The target was a nuclear transport factor 2 family protein from Actinomycetes, possibly a single domain of it, and the binder was a nanobody of 126 residues.

Target sequence: MSTPATVLTPSTESASEALRSLYTALAAGDVAGVTARLHPDVVVVEPHELPYGGIHQGRDAFLHNVLGVMMSHAAVTLETFELYEGADGATGVLHGTLTAHTSGEQLPLHMVEVHRITDGRSTRMEIYLENPAALAAFYRRNPAPASA

Starting nanobody: QVQLVESGGGLVQAGDSLRLSCAASGRTDGIFAMAWFRQAPGKEREFVAAIMWFGDGTYYADSVRGRFTISKDNAKNTVNLRMNSLKSEDTAIYYCAAIERFGVDLGAPPSGYDYWGQGTQVTVSS

Predicted starting complex, target first:
Amino acid sequence: MSTPATVLTPSTESASEALRSLYTALAAGDVAGVTARLHPDVVVVEPHELPYGGIHQGRDAFLHNVLGVMMSHAAVTLETFELYEGADGATGVLHGTLTAHTSGEQLPLHMVEVHRITDGRSTRMEIYLENPAALAAFYRRNPAPASA
Amino acid sequence: QVQLVESGGGLVQAGDSLRLSCAASGRTDGIFAMAWFRQAPGKEREFVAAIMWFGDGTYYADSVRGRFTISKDNAKNTVNLRMNSLKSEDTAIYYCAAIERFGVDLGAPPSGYDYWGQGTQVTVSS
């Protein structure tokens, strides 16, 4: 291997380090950074109560049907996250705030994401919400801005 | 690192339709959304319409809702604006813009957008 100055960081990282990179990109709104940490075939499981509830197969499905739908209703700010290393991946406990585009109404968001991680990319993401009913109701009160 | 090129501007009569196109090139893999803004003489640049690159989200200024339609072709990296029922107050330079970040208001001021085209003139005469 080359000198430490030429190779500033090791190429190997833990599941928690990969998930930290994903959440750092999410907090910055960095689309390319998020994409780099998701396997193209990632499976995403969302609470059934949400407009994007259920199983989403693939990174493109996640971007279009989960993030895209969420962002159509509200701006999302990821405020804090804590990481816990697991056997086949890592778990994140996240706090954020939604701000509805049309009303400005804010809703605190508290959730847990259980990630399976292979080769620095999430292959499965299961989302658990502290209060899915409150989020579902928030979306109903705050529909996406009308196109017309 | 992203270049945006508008086309399709011109001189039309009130009531006519016009289609603008914006082609994105360069490092486009991070684009989250694309938008159209416009600037009339002596006025500030104002939001017209936006479309998310992922998903089906579209957003319109009240002044154009129902008359303008934004659409995209991800394979060609293009965004289009079909403008129907044009009015003299639609006269402006129309700018294509792109944003590489999600989590921002797509109808926000121009300062929220990362890349801009050179603009294309639309003139609507009565």
């Amino acid at each position: 291997m080359s000198t430490p100055a030429t190779v500033l960081t090791p190429s190997t990282e833990s599941a928690s380090e990969a998930l930290r990179s994903l959440y750092t990109a999410l907090a910055a709104g960095d689309v390319a950074g998020v994409t780099a940490r998701l396997h193209p075939d990632v499976v995403v499981v969302e609470p059934h109560e949400l407009p994007y509830g259920g199983i989403h197969q693939g990174r493109d499905a996640f971007l279009h049907n989960v993030l895209g739908v969420m962002m159509s209703h509200a701006a999302v700010t990821l405020e804090t996250f804590e990481l816990y290393e697991g056997a086949d991946g890592a778990t994140g406990v996240l706090h954020g705030t939604l701000t509805a585009h049309t009303s400005g109404e804010q809703l605190p968001l508290h959730m847990v994401e259980v990630h399976r991680i292979t080769d620095g990319r999430s292959t499965r993401m299961e989302i658990y919400l502290e209060n899915p009913a409150a989020l579902a109701a928030f979306y109903r009160r705050n529909p996406a801005p009308a196109s017309a | 690192q992203v270049q945006l090129v508008e086309s399709g501007g011109g001189l039309v009569q009130a009531g006519d339709s016009l289609r603008l196109s914006c082609a994105a090139s360069g490092r486009t893999d991070g684009i989250f959304a694309m938008a159209w803004f416009r600037q009339a003489p002596g006025k500030e640049r104002e939001f017209v319409a936006a479309i998310m690159w992922f998903g089906d989200g579209t957003y319109y200024a009240d002044s154009v809702r129902g008359r303008f339609t934004i659409s995209k072709d991800n394979a060609k990296n293009t965004v289009n604006l079909r403008m129907n029922s044009l009015k003299s107050e639609d006269t402006a330079i129309y700018y294509c813009a792109a944003i590489e970040r999600f989590g921002v208001d797509l109808g926000a001021p121009p300062s929220g957008y990362d890349y801009w085209g050179q603009g294309t003139q639309v003139t609507v005469s009565s």

The site on the target combined two helical stretches, around L26 to V34 and L63 to S72, with a short piece of strand, nearby loops and the C-terminal tail. The nanobody faced it mainly through its three binding loops, CDR1, CDR2 and CDR3. Residues are numbered sequentially along each chain, without an antibody numbering scheme. All structures and binding effects described here were inferred by computation, and none was measured. Each mutant was made from the current lead, initially the starting nanobody, and compared with it.

The first edit, F32P, replaced a CDR1 phenylalanine that lay against the target's V31 and M71. On a quick assessment, it was predicted to hurt binding, and it was not kept. The mutant had no reliable bound structure. Proline offers much less nonpolar surface than phenylalanine and also constrains the backbone, and either change could have disturbed the fit.

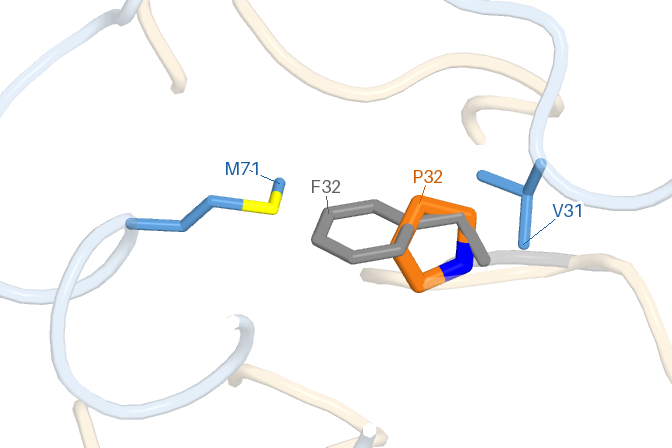
F32P is shown with the target's V31 and M71, with the old side chain in gray, the new one in orange and target residues in blue. These views use one predicted model apiece and draw its polar contacts as dashes; the discussion ignores those that don't recur across predictions.

G103F placed an aromatic ring in CDR3, where glycine had made no consistent contact with the target. With this edit present, the binder's hold was expected to stay about the same, so the lead stood. The new ring rested on the target's L26, M71 and V76. There was evidently room for it, but the added contacts brought no net gain, perhaps because the loop paid a price for losing a flexible glycine.

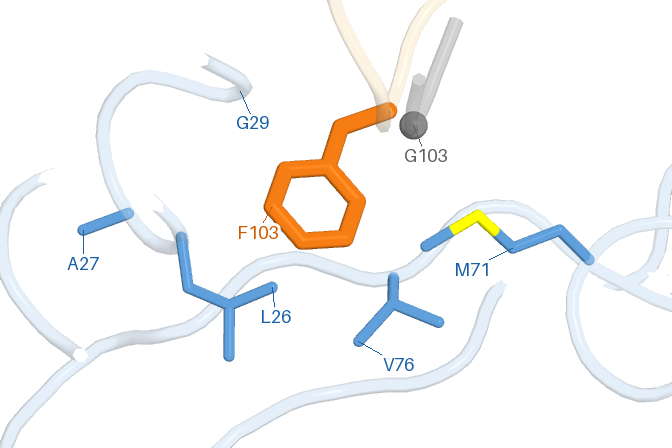
G103F is shown with the target's L26, A27, G29, M71 and V76.

F54S changed a CDR2 phenylalanine that sat against the target's L63 and H64. In predicted binding, the mutant underperformed the current lead and was set aside. It could not be placed on the target with confidence. Serine is small and polar, and probably left bare the helical surface that the ring had covered.

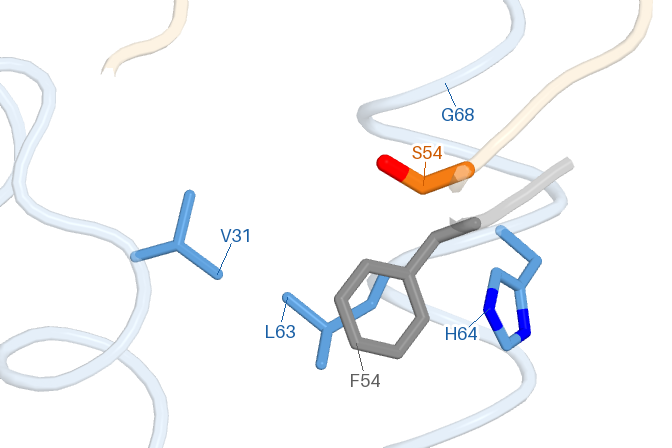
F54S is shown with the target's V31, L63, H64 and G68.

R101Y exchanged a CDR3 arginine that leaned on the target's G29. Computed binding by this mutant trailed that of the current lead, and arginine stayed. No dependable binding arrangement emerged. The contact with glycine did little to explain the loss, although a rigid, neutral ring is a poor mimic of a long, flexible, positively charged side chain.

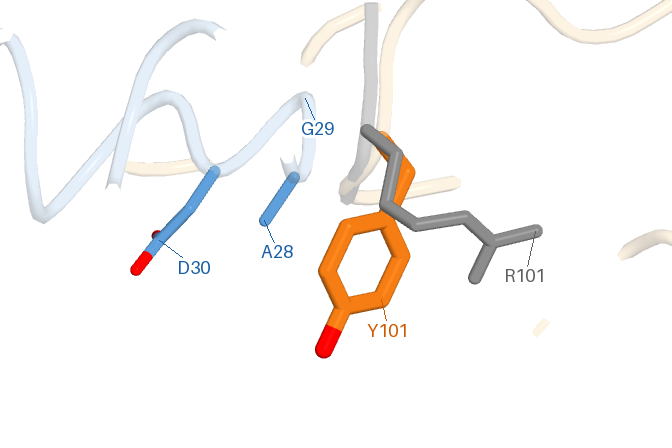
R101Y is shown with the target's A28, G29 and D30.

F32E put a negative charge in place of the CDR1 ring that touched the target's V31 and M71. The edit appeared to harm predicted binding and was discarded. The mutant's position on the target was uncertain. A carboxylate sheds its water only at considerable cost, and neither valine nor methionine could offer a polar partner in return, which was a likely source of the penalty.

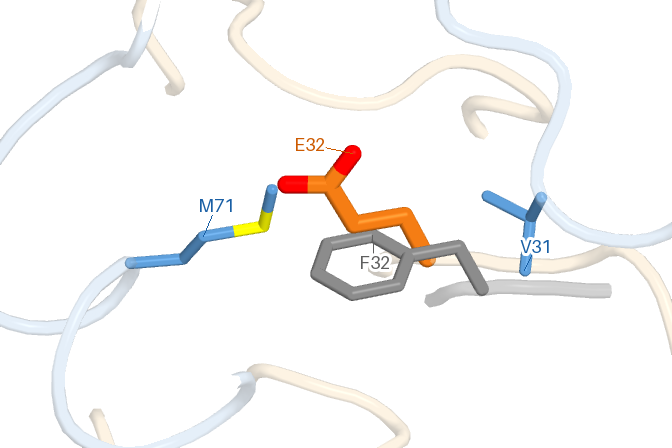
F32E is shown with the target's V31 and M71.

Y59F removed the hydroxyl from a CDR2 tyrosine that lay on P145 in the target's tail. Given this edit, the binder's hold was predicted to tighten, and the mutant became the current lead. Phenylalanine kept the proline contact and also reached the target's H101. The hydroxyl had shown no hydrogen bond to the target, so its removal may have let the ring settle more closely without the cost of burying an unpaired polar group.

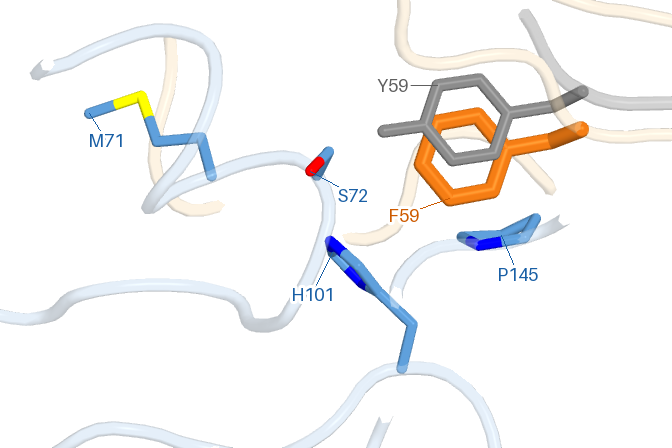
Y59F is shown with the target's M71, S72, H101 and P145.

F54D, made on the Y59F background, replaced a ring that now touched the target's V31 as well as L63 and H64. The mutant's modelled binding fell far below that of the current lead, and the edit was dropped. No convincing complex was obtained. Like serine, aspartate gave up most of the nonpolar surface, and it probably added the burden of a charge beside valine and leucine.

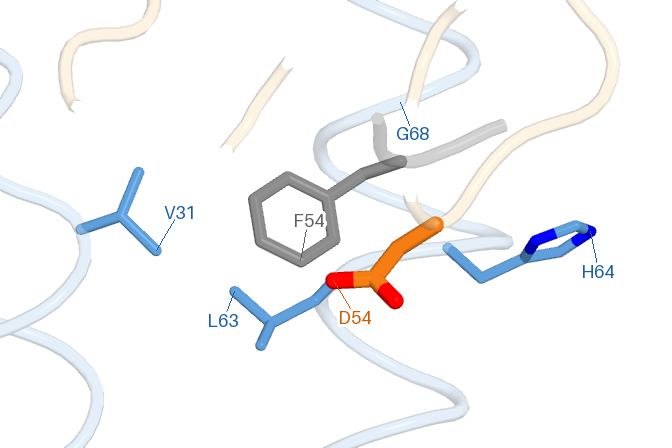
F54D is shown with the target's V31, L63, H64 and G68.

F102L altered a CDR3 residue whose ring nestled among the target's L26, G29, V31, V34 and M71, and whose backbone was hydrogen-bonded to that of G29. Predicted binding was weaker than that of the current lead, so phenylalanine remained. The mutant lacked a well-defined placement. Hydrophobicity alone seemed insufficient here, since a smaller, branched side chain may not span the surfaces that a flat ring can reach.

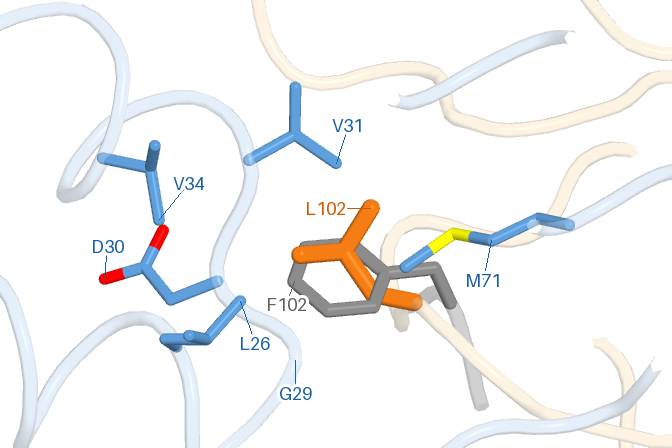
F102L is shown with the target's L26, G29, D30, V31, V34 and M71.

G103L added an aliphatic side chain to the CDR3 glycine, which in this lead just grazed the target's A75 and V76. The edit looked neutral for predicted binding and was not adopted. Leucine only brushed the target's M71. As with phenylalanine at this position, nonpolar bulk appeared to be accommodated without being rewarded.

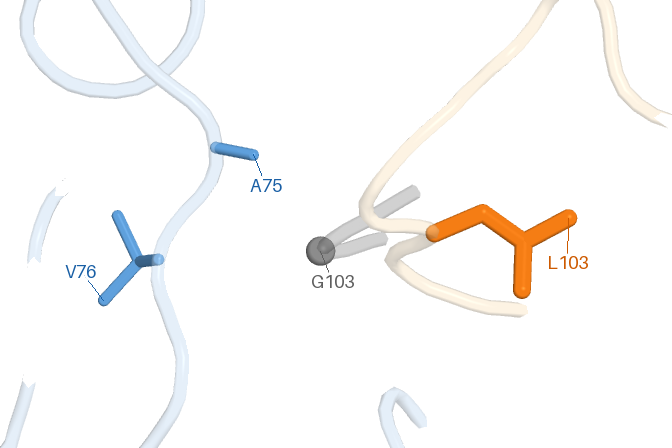
G103L is shown with the target's A75 and V76.

F102W enlarged the CDR3 ring that lay among the target's L26, G29, V31, V34 and M71. With tryptophan in place, the binder's hold was expected to remain much as it was, and the lead was unchanged. The backbone hydrogen bond to G29 survived, as did the packing except that with V34, while the binder's F59 lost touch with the target's H101. A larger aromatic group could apparently do the same job, with some adjustment of the fit.

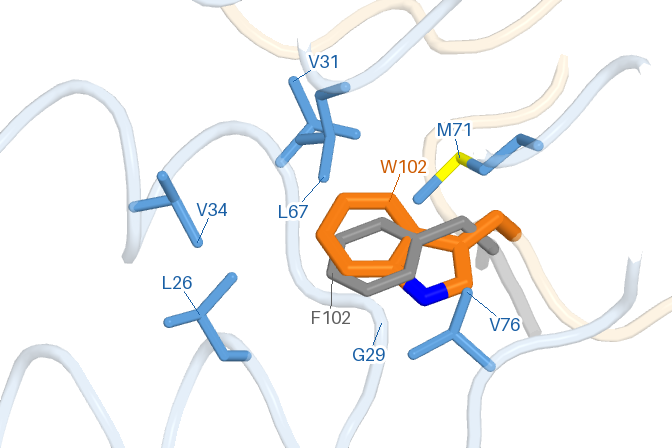
F102W is shown with the target's L26, G29, V31, V34, L67, M71 and V76.

G103R introduced a long, positively charged side chain at the glycine that skimmed the target's A75 and V76. The mutant underperformed the current lead in computed binding and was rejected. Its bound structure could not be established. Because phenylalanine and leucine had both been tolerated, size alone was an unlikely cause, and a charge in largely nonpolar surroundings was the more plausible one.

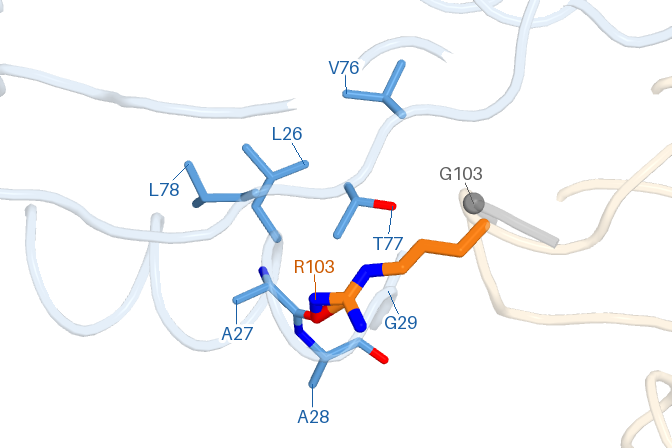
G103R is shown with the target's L26, A27, A28, G29, V76, T77 and L78.

G57H gave a side chain to a CDR2 glycine that made only glancing contact with the target's S72. Modelled binding resembled that of the current lead, and glycine was retained. Histidine lay against the target's S72, A144 and P145, but the binder's F59 no longer met the target's H101. The gain at one position may have been offset by the loss at its neighbour.

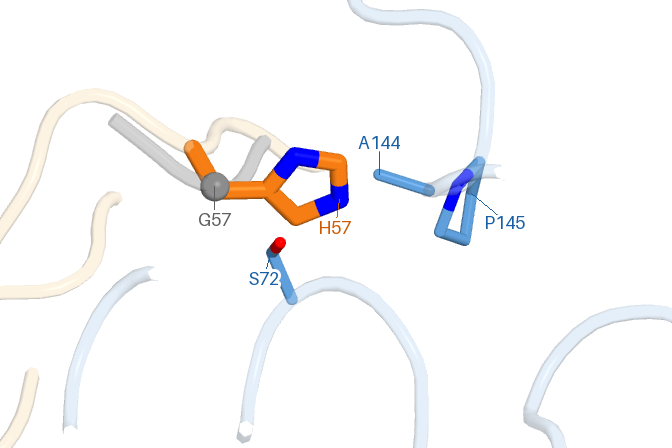
G57H is shown with the target's S72, A144 and P145.

F102H substituted an imidazole for the CDR3 phenyl ring held by the target's L26, G29, V31, V34 and M71. The edit appeared to damage predicted binding severely and was not carried forward. No trustworthy placement was found. Histidine is aromatic, but it is smaller and carries two nitrogens that favor polar partners. Taken with leucine and tryptophan, it suggested that this pocket needed a ring that was both large and mostly nonpolar.

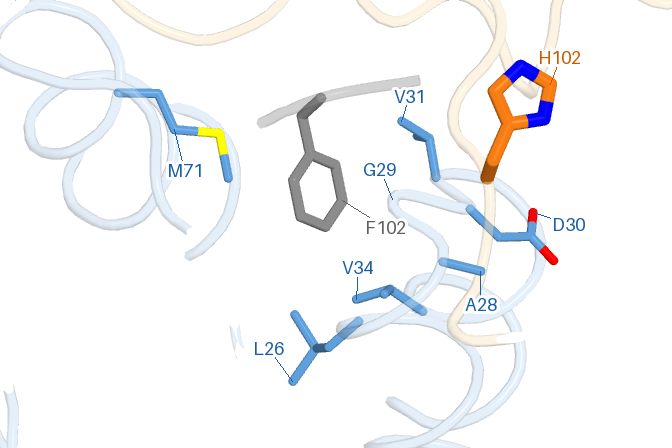
F102H, with the mutant laid onto the earlier design's pose, is shown with the target's L26, A28, G29, D30, V31, V34 and M71.

F32M offered a flexible, sulfur-containing chain in place of the CDR1 ring on the target's V31 and M71. With this edit, the binder's hold was predicted to loosen, and the lead stood. The bound arrangement was again unresolved. Methionine preserved nonpolar character yet lost ground, as proline and glutamate had, which suggested that the ring's shape and rigidity mattered, whether for packing on the target or for supporting the binder's own loops.

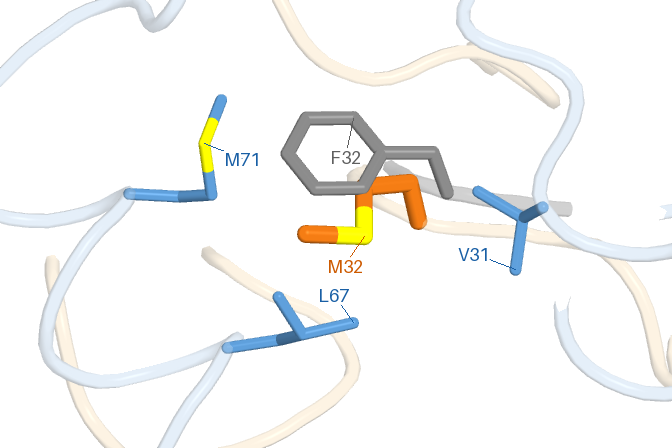
F32M is shown with the target's V31, L67 and M71.

M52Q replaced a CDR2 methionine that rested on the target's G68, M71 and S72. In predicted binding, the mutant outperformed the current lead by a wide margin and took its place, carrying Y59F/M52Q. Glutamine still packed on M71 and S72, and it formed hydrogen bonds to the target's backbone at G68 and S72. The binder's F102 also gained contact with the target's D30 and L67. An amide of about methionine's length could satisfy backbone groups that methionine had merely covered, and this anchoring may have seated CDR3 more snugly as well.

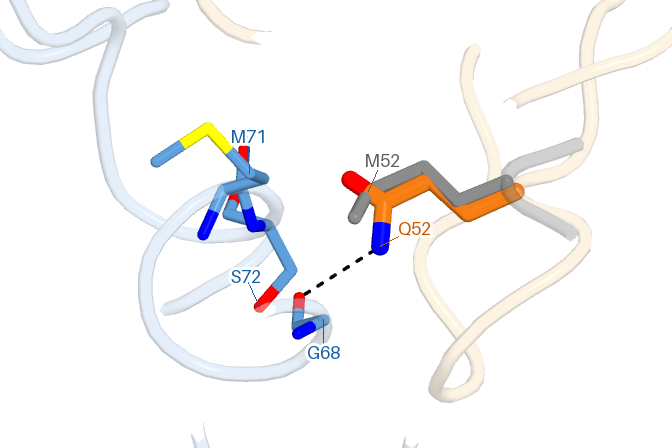
M52Q is shown with the target's G68, M71 and S72.

W53K exchanged a CDR2 tryptophan that scarcely reached the target's H64. Computed binding surpassed that of the current lead, and the edit joined Y59F/M52Q in a new lead. Lysine was just as marginal in its contact with H64, although the binder's F59 now also touched the target's S72. Direct contacts did not account for the gain. An indirect effect on the shape of CDR2, or a better match to an exposed position, was possible.

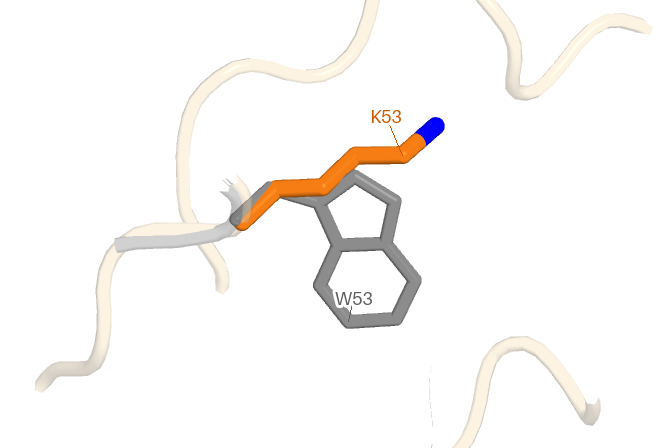
W53K is shown alone, since no target residue is close enough to be drawn.

F54L put an aliphatic side chain in place of the CDR2 ring on the target's V31, L63 and H64. The edit seemed to leave predicted binding about level, and phenylalanine was kept. Leucine touched the same target residues. Set beside the losses with serine and aspartate, this implied that the position needed nonpolar bulk but could do without aromaticity.

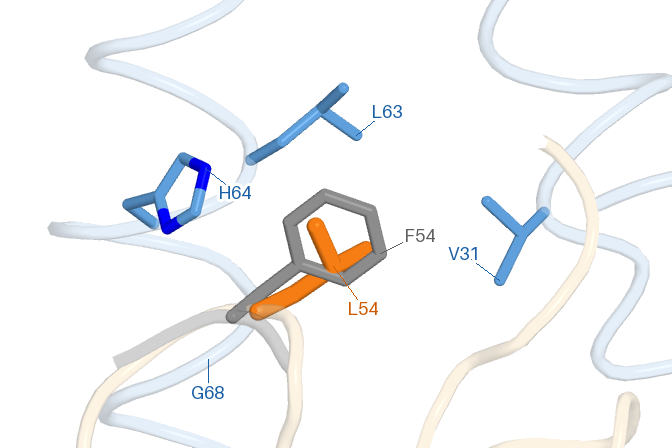
F54L is shown with the target's V31, L63, H64 and G68.

The best design overall was therefore M52Q/W53K/Y59F, with all of its edits in CDR2. Its predicted binding was far better than that of the starting nanobody, and its interface was modelled with confidence.

Final nanobody: QVQLVESGGGLVQAGDSLRLSCAASGRTDGIFAMAWFRQAPGKEREFVAAIQKFGDGTFYADSVRGRFTISKDNAKNTVNLRMNSLKSEDTAIYYCAAIERFGVDLGAPPSGYDYWGQGTQVTVSS

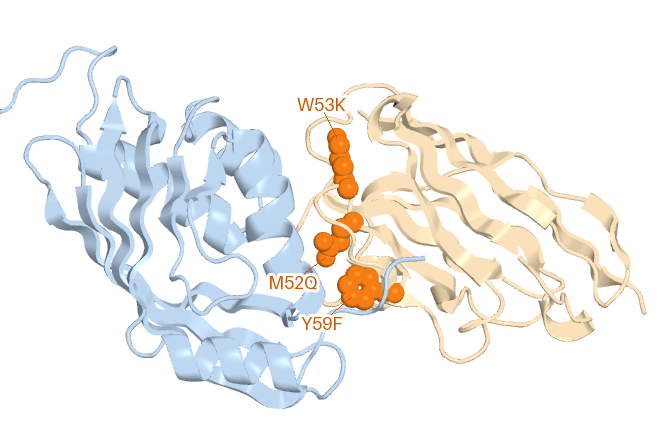
The whole final complex is shown with the target in pale blue, the binder in pale orange and the side chains that differ from the start as orange spheres.

For this target, the predictions favored a nonpolar core with precisely placed hydrogen bonds. The binder's position 102 called for a large hydrophobic ring, phenylalanine or tryptophan, against the target's L26, V31 and M71. Position 32 preferred phenylalanine on V31 and M71, whereas position 54 accepted phenylalanine or leucine on V31, L63 and H64. Glutamine at 52, bonded to the target's backbone at G68 and S72, gave the largest predicted gain. Phenylalanine was favored over tyrosine at 59, near the target's H101 and P145, lysine over tryptophan at 53, and arginine over tyrosine at 101. In the final model, backbone hydrogen bonds also linked the binder's G55, F102 and G103 to the target's H64, G29 and V76, respectively.

The predictions argued against proline, glutamate or methionine at the binder's position 32, small polar or acidic residues at 54, leucine or histidine at 102, and arginine at 103. Histidine at 57 and nonpolar bulk at 103 were tolerated but earned nothing. The favored binder kept its hydrophobic anchors and supplied a polar side chain where the target's backbone offered partners for it.